Engineer: The target is a Geobacteraceae protein containing a pyridoxamine 5'-phosphate oxidase N-terminal domain. Its site is a face of beta strands edged by loops, which a 79-residue minibinder meets with two helices.

Target: MVTDSIRSFAASLGHAFVASTDSEGNPHLAAGRDIRFPEATRLVFEAWFCATTLRNIQANPHIAVTIVDPATGKGYQFLARVEKNEETALLDGYAPELEPLELPQAQWRLEARIEQVLAFSAEAHSDRPLG

Starting binder: GDSDSSLSDERKKAVAEIFKIMYKNLTKHIGKGFSAKQKKQLAKALVDVLKNSFKVKFKEVDVSDPDNPKFTIDDDADS

Computed backbone of the complex, before any changes:
Amino acid sequence: MVTDSIRSFAASLGHAFVASTDSEGNPHLAAGRDIRFPEATRLVFEAWFCATTLRNIQANPHIAVTIVDPATGKGYQFLARVEKNEETALLDGYAPELEPLELPQAQWRLEARIEQVLAFSAEAHSDRPLG
Amino acid sequence: GDSDSSLSDERKKAVAEIFKIMYKNLTKHIGKGFSAKQKKQLAKALVDVLKNSFKVKFKEVDVSDPDNPKFTIDDDADS
Repeated sequence: MVTDSIRSFAASLGHAFVASTDSEGNPHLAAGRDIRFPEATRLVFEAWFCATTLRNIQANPHIAVTIVDPATGKGYQFLARVEKNEETALLDGYAPELEPLELPQAQWRLEARIEQVLAFSAEAHSDRPLG
Repeated sequence: GDSDSSLSDERKKAVAEIFKIMYKNLTKHIGKGFSAKQKKQLAKALVDVLKNSFKVKFKEVDVSDPDNPKFTIDDDADS
């Protein structure tokens, strides 16, 4: 599962990419920041904003999270199942009626159980389980 | 000079390689069994997320062959 080496690698990166699918299997990708691994089998985004991801995980909780070092092309993919998502803040203040068409941007916490960790390299175009 | 051109070309090459490995890995796992339309949708989603995250421009994007998406990558125009 997630090791301290993977935590250090993730902390050095600016983005993690989350792939999700809707009820028909149609894919979506969004970038998140500041991915955390509070336990070896869990990943967390404390501040998630993409509405499409939030909608997709209600229909299909399975996601793929990718972290990659753009300098080396090496990284990890986490195959995970979202277990908890909760709204933690409502951005743009006190007047949501002034934003009915665009809807206020909500901040969410996403927590997922990691089912598999795959290491990969762009040169090998491969992935493998780490156990 | 060569060093300025190398840095720009190195960045373009790095983003292109990240696209290729992410596309391959996603179609192998979460996208196993994707139709041609779903693979094209994935390729377009990858262009969008990499463009925004790495501040590069994709142009001449061609996803008509879902097994071999093609594109060129330019630097951000305002730099």

Analyst: All structures and outcomes here are a structural model's predictions, plausible but unverified. Each design is compared with the parent sequence, the best so far, and its edits carry forward only if it comes out ahead.

Engineer: What about I21T with S53V? In the binder, Ile21 on helix 1 touches target Phe120, and Ser53 on helix 2 touches target His15 and Phe17.

Analyst: The design comes out far behind in the prediction. Both positions keep their partners. Target Phe120 may favor isoleucine's nonpolar shape over the smaller, polar threonine, but neither edit is isolated.

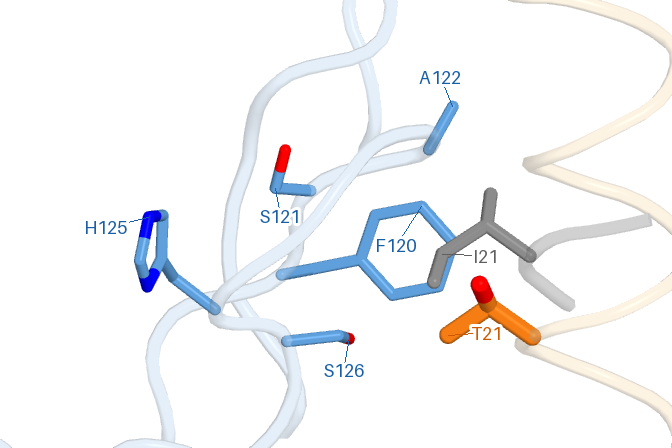
I21T near target Phe120, with the old side chain gray, the new one orange and target residues blue. Here and below, any dashes link polar atoms that lie close in one sampled model; the text goes by what most predictions agree on, which may be fewer bonds.

Engineer: And I18W with L46V? Ile18 on helix 1 meets target Val68 and Pro70, while Leu46 on helix 2 meets target Leu29.

Analyst: It falls far behind, with no reliable placement on the target. Tryptophan may crowd one contact while valine leaves a gap at the other.

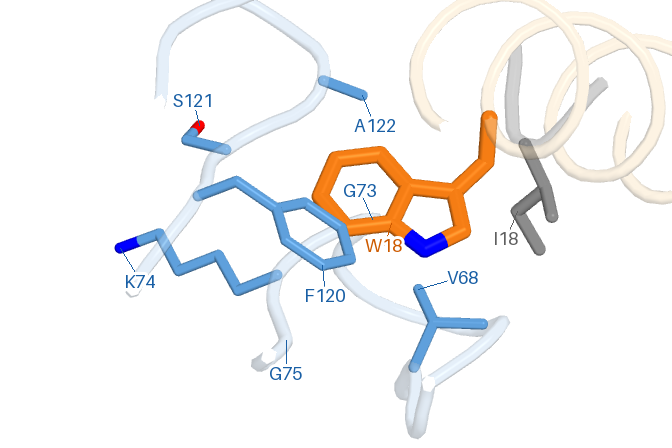
I18W, laid onto the earlier pose, near target Val68 and Phe120.

Engineer: Take I18F, K24Y, L26M and K28T, all on helix 1. Besides Ile18's contacts, Leu26 touches target Ala19 and Leu29, Lys28 grazes target Asp127, and Lys24 has no steady partner.

Analyst: The prediction puts it far behind. Its position is uncertain, so contacts cannot explain the loss.

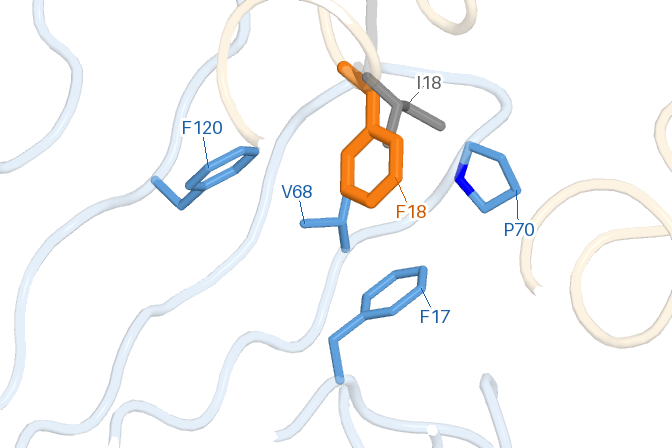
I18F near target Val68, Pro70 and Phe120.

Engineer: How about I21L and L26M, where the old residues meet target Phe120, Ala19 and Leu29?

Analyst: That comes out far behind. Those contacts persist, though binder Ser53 loses target His15. Both edits stay nonpolar, suggesting that side-chain shape matters too.

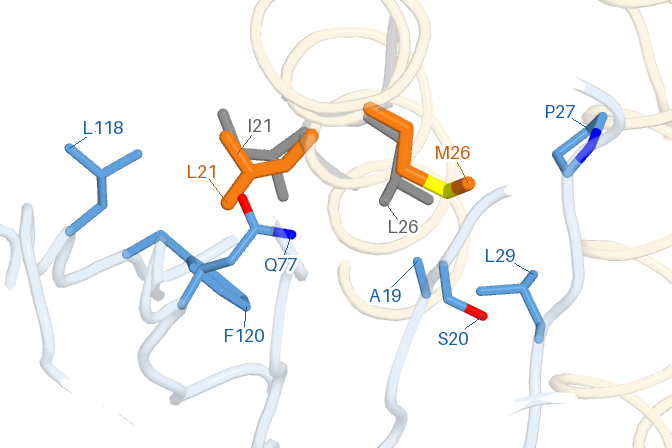
I21L and L26M near target Ala19, Leu29 and Phe120, with the old binder laid onto the new pose.

Engineer: Q38F and L46W? Gln38 on helix 2 hydrogen-bonds to target Glu24's backbone and touches target Pro27. Leu46 rests against target Leu29.

Analyst: The pair lands far behind, without a dependable arrangement. Phenylalanine cannot make that hydrogen bond, and tryptophan may be too bulky.

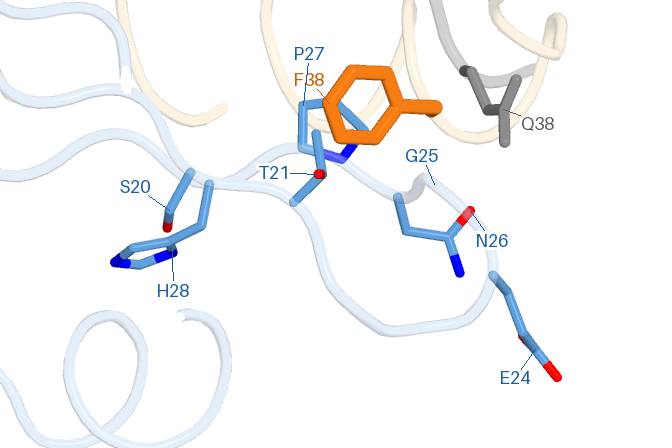
Q38F, laid onto the earlier pose, near target Glu24 and Pro27.

Engineer: Consider M22Y, K24Q, L50F and F54M. Met22 on helix 1, with Leu50 and Phe54 on helix 2, surrounds target Phe17. Met22 also meets target Thr66, and Phe54 target Pro70.

Analyst: This comes out far behind, and the model cannot place it confidently. Reshaping so much of one nonpolar cluster may spoil its fit.

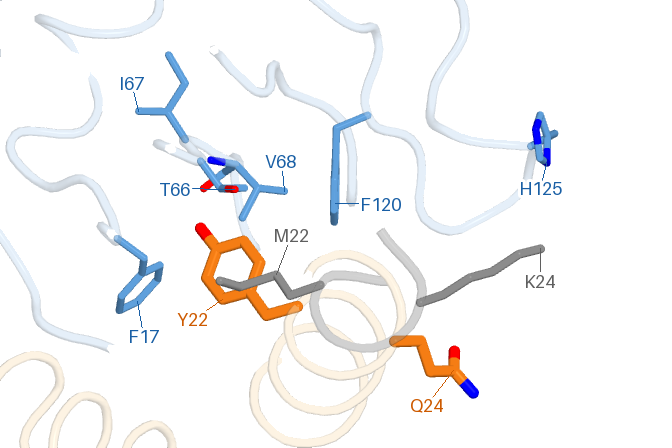
M22Y and K24Q, with target Phe17, Thr66 and Phe120.

Engineer: What of I18L, I21T, F34N and F54Y? Phe34, in the binder's connecting loop, touches target Thr21 and Pro27. The others cover target Phe17, Val68, Pro70 and Phe120.

Analyst: The prediction leaves it far behind, with no clear docking. Added polar groups may suit these largely nonpolar patches poorly.

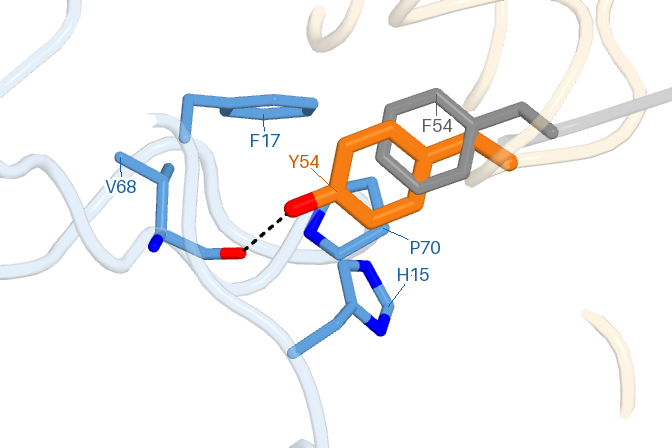
F54Y near target His15, Phe17 and Pro70.

Engineer: H29R and Q41V? His29 on helix 1 meets target Leu79 and Leu118. Gln41 on helix 2 touches target Pro27 and hydrogen-bonds to its backbone.

Analyst: They come out far behind. Arg29 keeps only target Leu79, and Val41 touches target Pro27 without the hydrogen bond. Either loss could contribute.

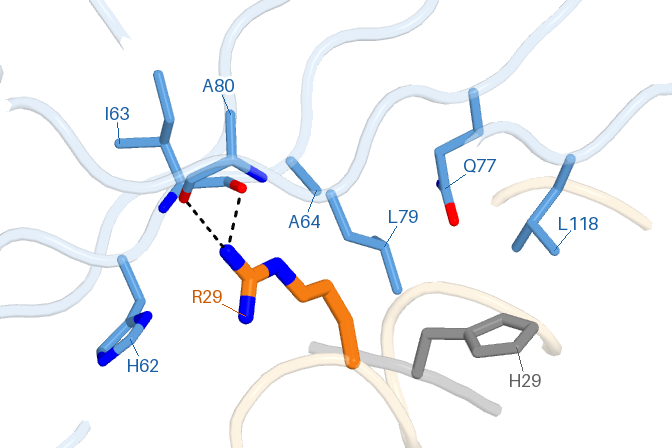
H29R near target Leu79 and Leu118.

Engineer: And I18M with L26Y, replacing the residues against target Val68, Pro70, Ala19 and Leu29?

Analyst: It ends up far behind, its placement unresolved. Tyrosine may be too large to lie against the strands, though methionine could also be responsible.

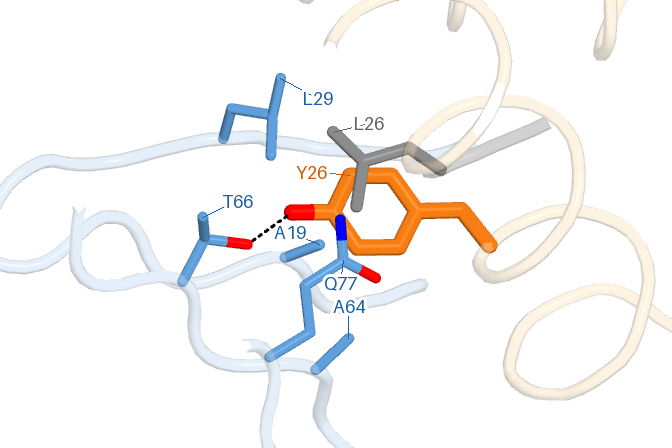
L26Y near target Ala19, Leu29 and Thr66.

Engineer: What about E17A, I18Y, L42E and V49I? Beside Ile18, Glu17 touches target Ala122. On helix 2, Leu42 meets target Pro27 and Leu29, and Val49 meets target Phe17 and Leu29 through Ala31.

Analyst: This design is far behind in the prediction and has no trustworthy pose. Burying glutamate's charge against nonpolar residues is one plausible cost.

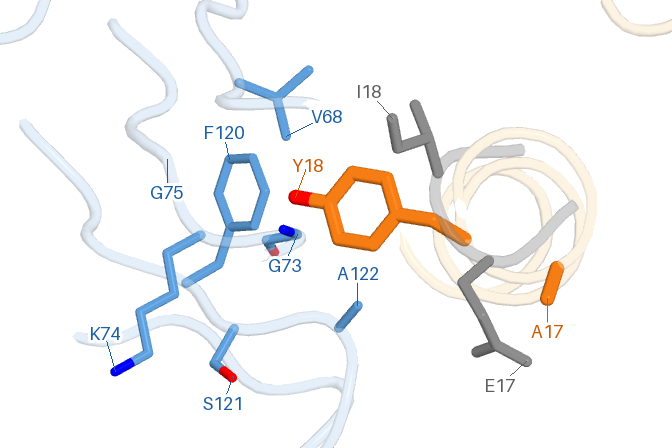
I18Y and E17A, laid onto the earlier pose, near target Val68 and Ala122.

Engineer: N25R and L50M? Asn25 on helix 1 only brushes target Gln77, Phe120 and Asp127. Leu50 touches target Phe17.

Analyst: The design comes out behind. Arg25 contacts target Gln77, hydrogen-bonds to the backbone of target Ala119 and Ser126, and forms a salt bridge with target Asp127. Met50 keeps target Phe17. These contacts don't explain the outcome, though stripping water from arginine may offset its gains.

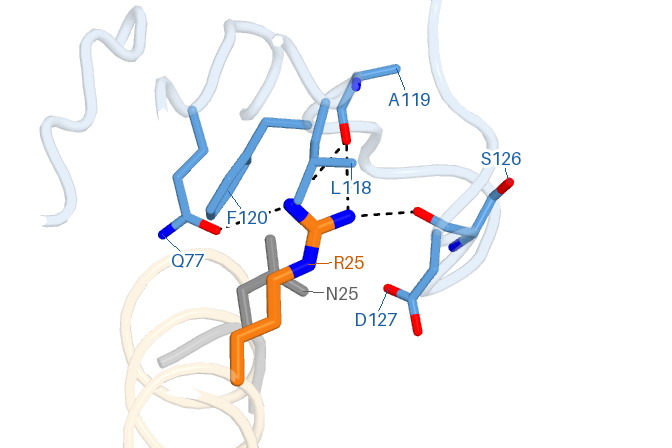
N25R near target Gln77, Ala119, Ser126 and Asp127.

Engineer: Take I21H, M22F, N25H and H29Q. This stretch of helix 1 covers target Phe120, Phe17, Thr66, Leu79 and Leu118.

Analyst: It drops far behind, with no convincing placement. Several new rings may crowd the helix's contact face.

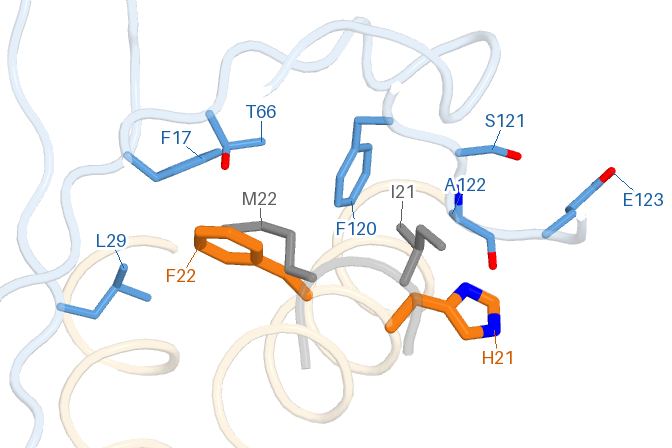
M22F and I21H near target Phe17, Thr66 and Phe120.

Engineer: How about A14L and I30L? Ala14 on helix 1 grazes target Pro70, and Ile30 in the connecting loop touches target Ala19.

Analyst: This comes out ahead in the prediction and becomes the parent sequence. Leu14 reaches target Thr72, Glu123 and Ala124. Leu30 keeps target Ala19 and adds Ser20, Thr21 and Ile63, while binder Ser53 loses target His15. Longer reach at 14 and different branching at 30 may fill unused space, but neither edit can take sole credit.

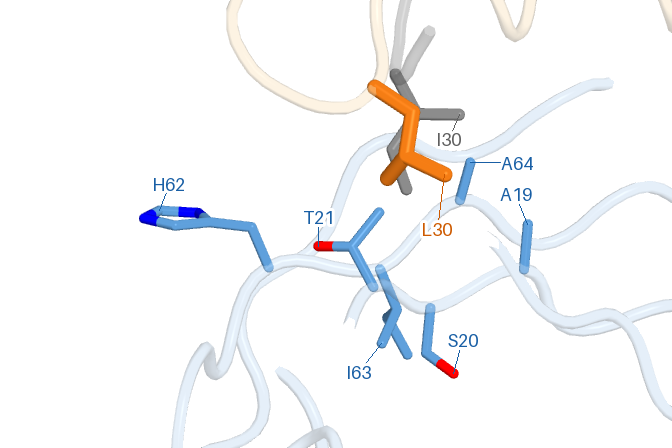
I30L near target Ala19, Ser20, Thr21 and Ile63.

Engineer: And V15F, E17K, A45L and S53V? On helix 1, Val15 has no steady partner and Glu17 meets target Ala122. On helix 2, Ala45 touches target Leu29, and Ser53 target Phe17.

Analyst: The prediction puts it ahead, so all four edits join the parent sequence. Phe15 reaches target Pro70, Lys17 keeps target Ala122, Leu45 spans target Pro27 through Leu29, and Val53 meets target His15 and Phe17. Binder Leu26, Val49 and Leu50 lose target Leu29, Ala30 and Phe17, respectively. Wider nonpolar coverage may outweigh those losses. S53V fell far behind alongside I21T, so its own contribution is unclear.

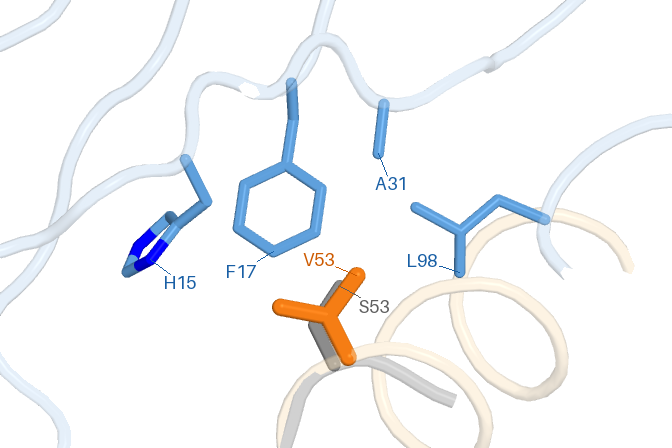
S53V near target His15, Phe17 and Ala31.

Engineer: S5I and Q38R? Ser5, in a binder loop, has no steady partner. Gln38 now lies against target Gly25 through Pro27, hydrogen-bonding to target Asn26 and the backbone of target Glu24 and Gly25.

Analyst: That comes out far behind. Ile5 finds no steady partner either, and Arg38 keeps the hydrogen bonds but loses packing against target Asn26. So small a contact change hardly explains the drop.

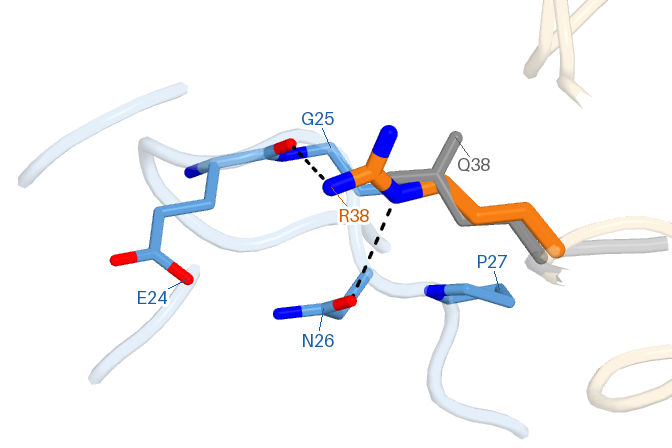
Q38R near target Glu24, Gly25, Asn26 and Pro27.

Engineer: What about L14F and F54S? Leu14 now touches target Ala71, Thr72 and Gly73, and Phe54 meets target His15, Phe17, Val68 and Pro70.

Analyst: The pair falls far behind, with no reliable pose. Serine probably leaves a hollow where the ring sat, though added bulk at 14 may also matter.

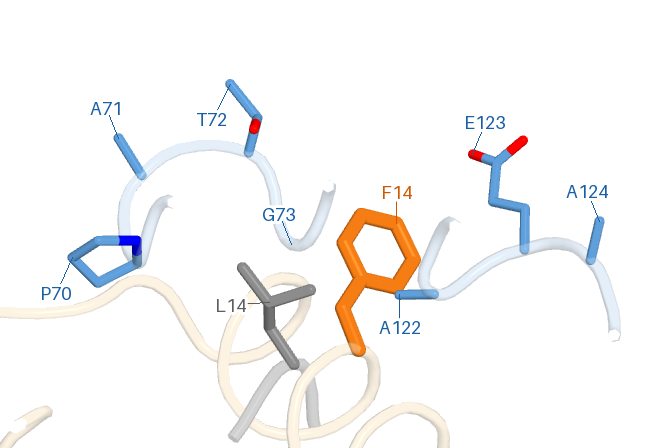
L14F near target Ala71, Thr72 and Gly73.

Engineer: Which design is best overall?

Analyst: The predictions favor the one carrying A14L, V15F, E17K, I30L, A45L and S53V: GDSDSSLSDERKKLFAKIFKIMYKNLTKHLGKGFSAKQKKQLAKLLVDVLKNVFKVKFKEVDVSDPDNPKFTIDDDADS

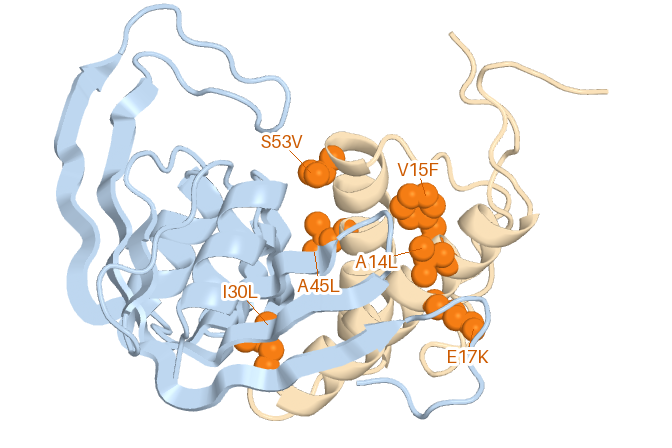
The final complex, with the target pale blue, the binder pale orange and side chains changed from the start as orange spheres.

Engineer: What does this target want from a binder?

Analyst: The predictions favor broad, closely fitted nonpolar coverage, though grouped edits leave individual preferences tentative. Binder Met22, Val49, Val53 and aromatic Phe54 surround target Phe17. Binder Phe34 and leucines 42, 45 and 46 cover the strand from target Pro27 to Leu29. Isoleucines 18 and 21 meet target Val68 and Phe120, and leucines 26 and 30 meet target Ala19.

At the edges, the favored design has Leu14 and Phe15 along the target's Pro70 loop, His29 against target Leu79 and Leu118, and a neutral hydrogen-bonding glutamine at 38. Designs that put rings at 18, 22, 26 or 46, or polar groups in place of core nonpolar residues, come out far behind, and extra hydrogen bonds alone do not ensure better predicted binding.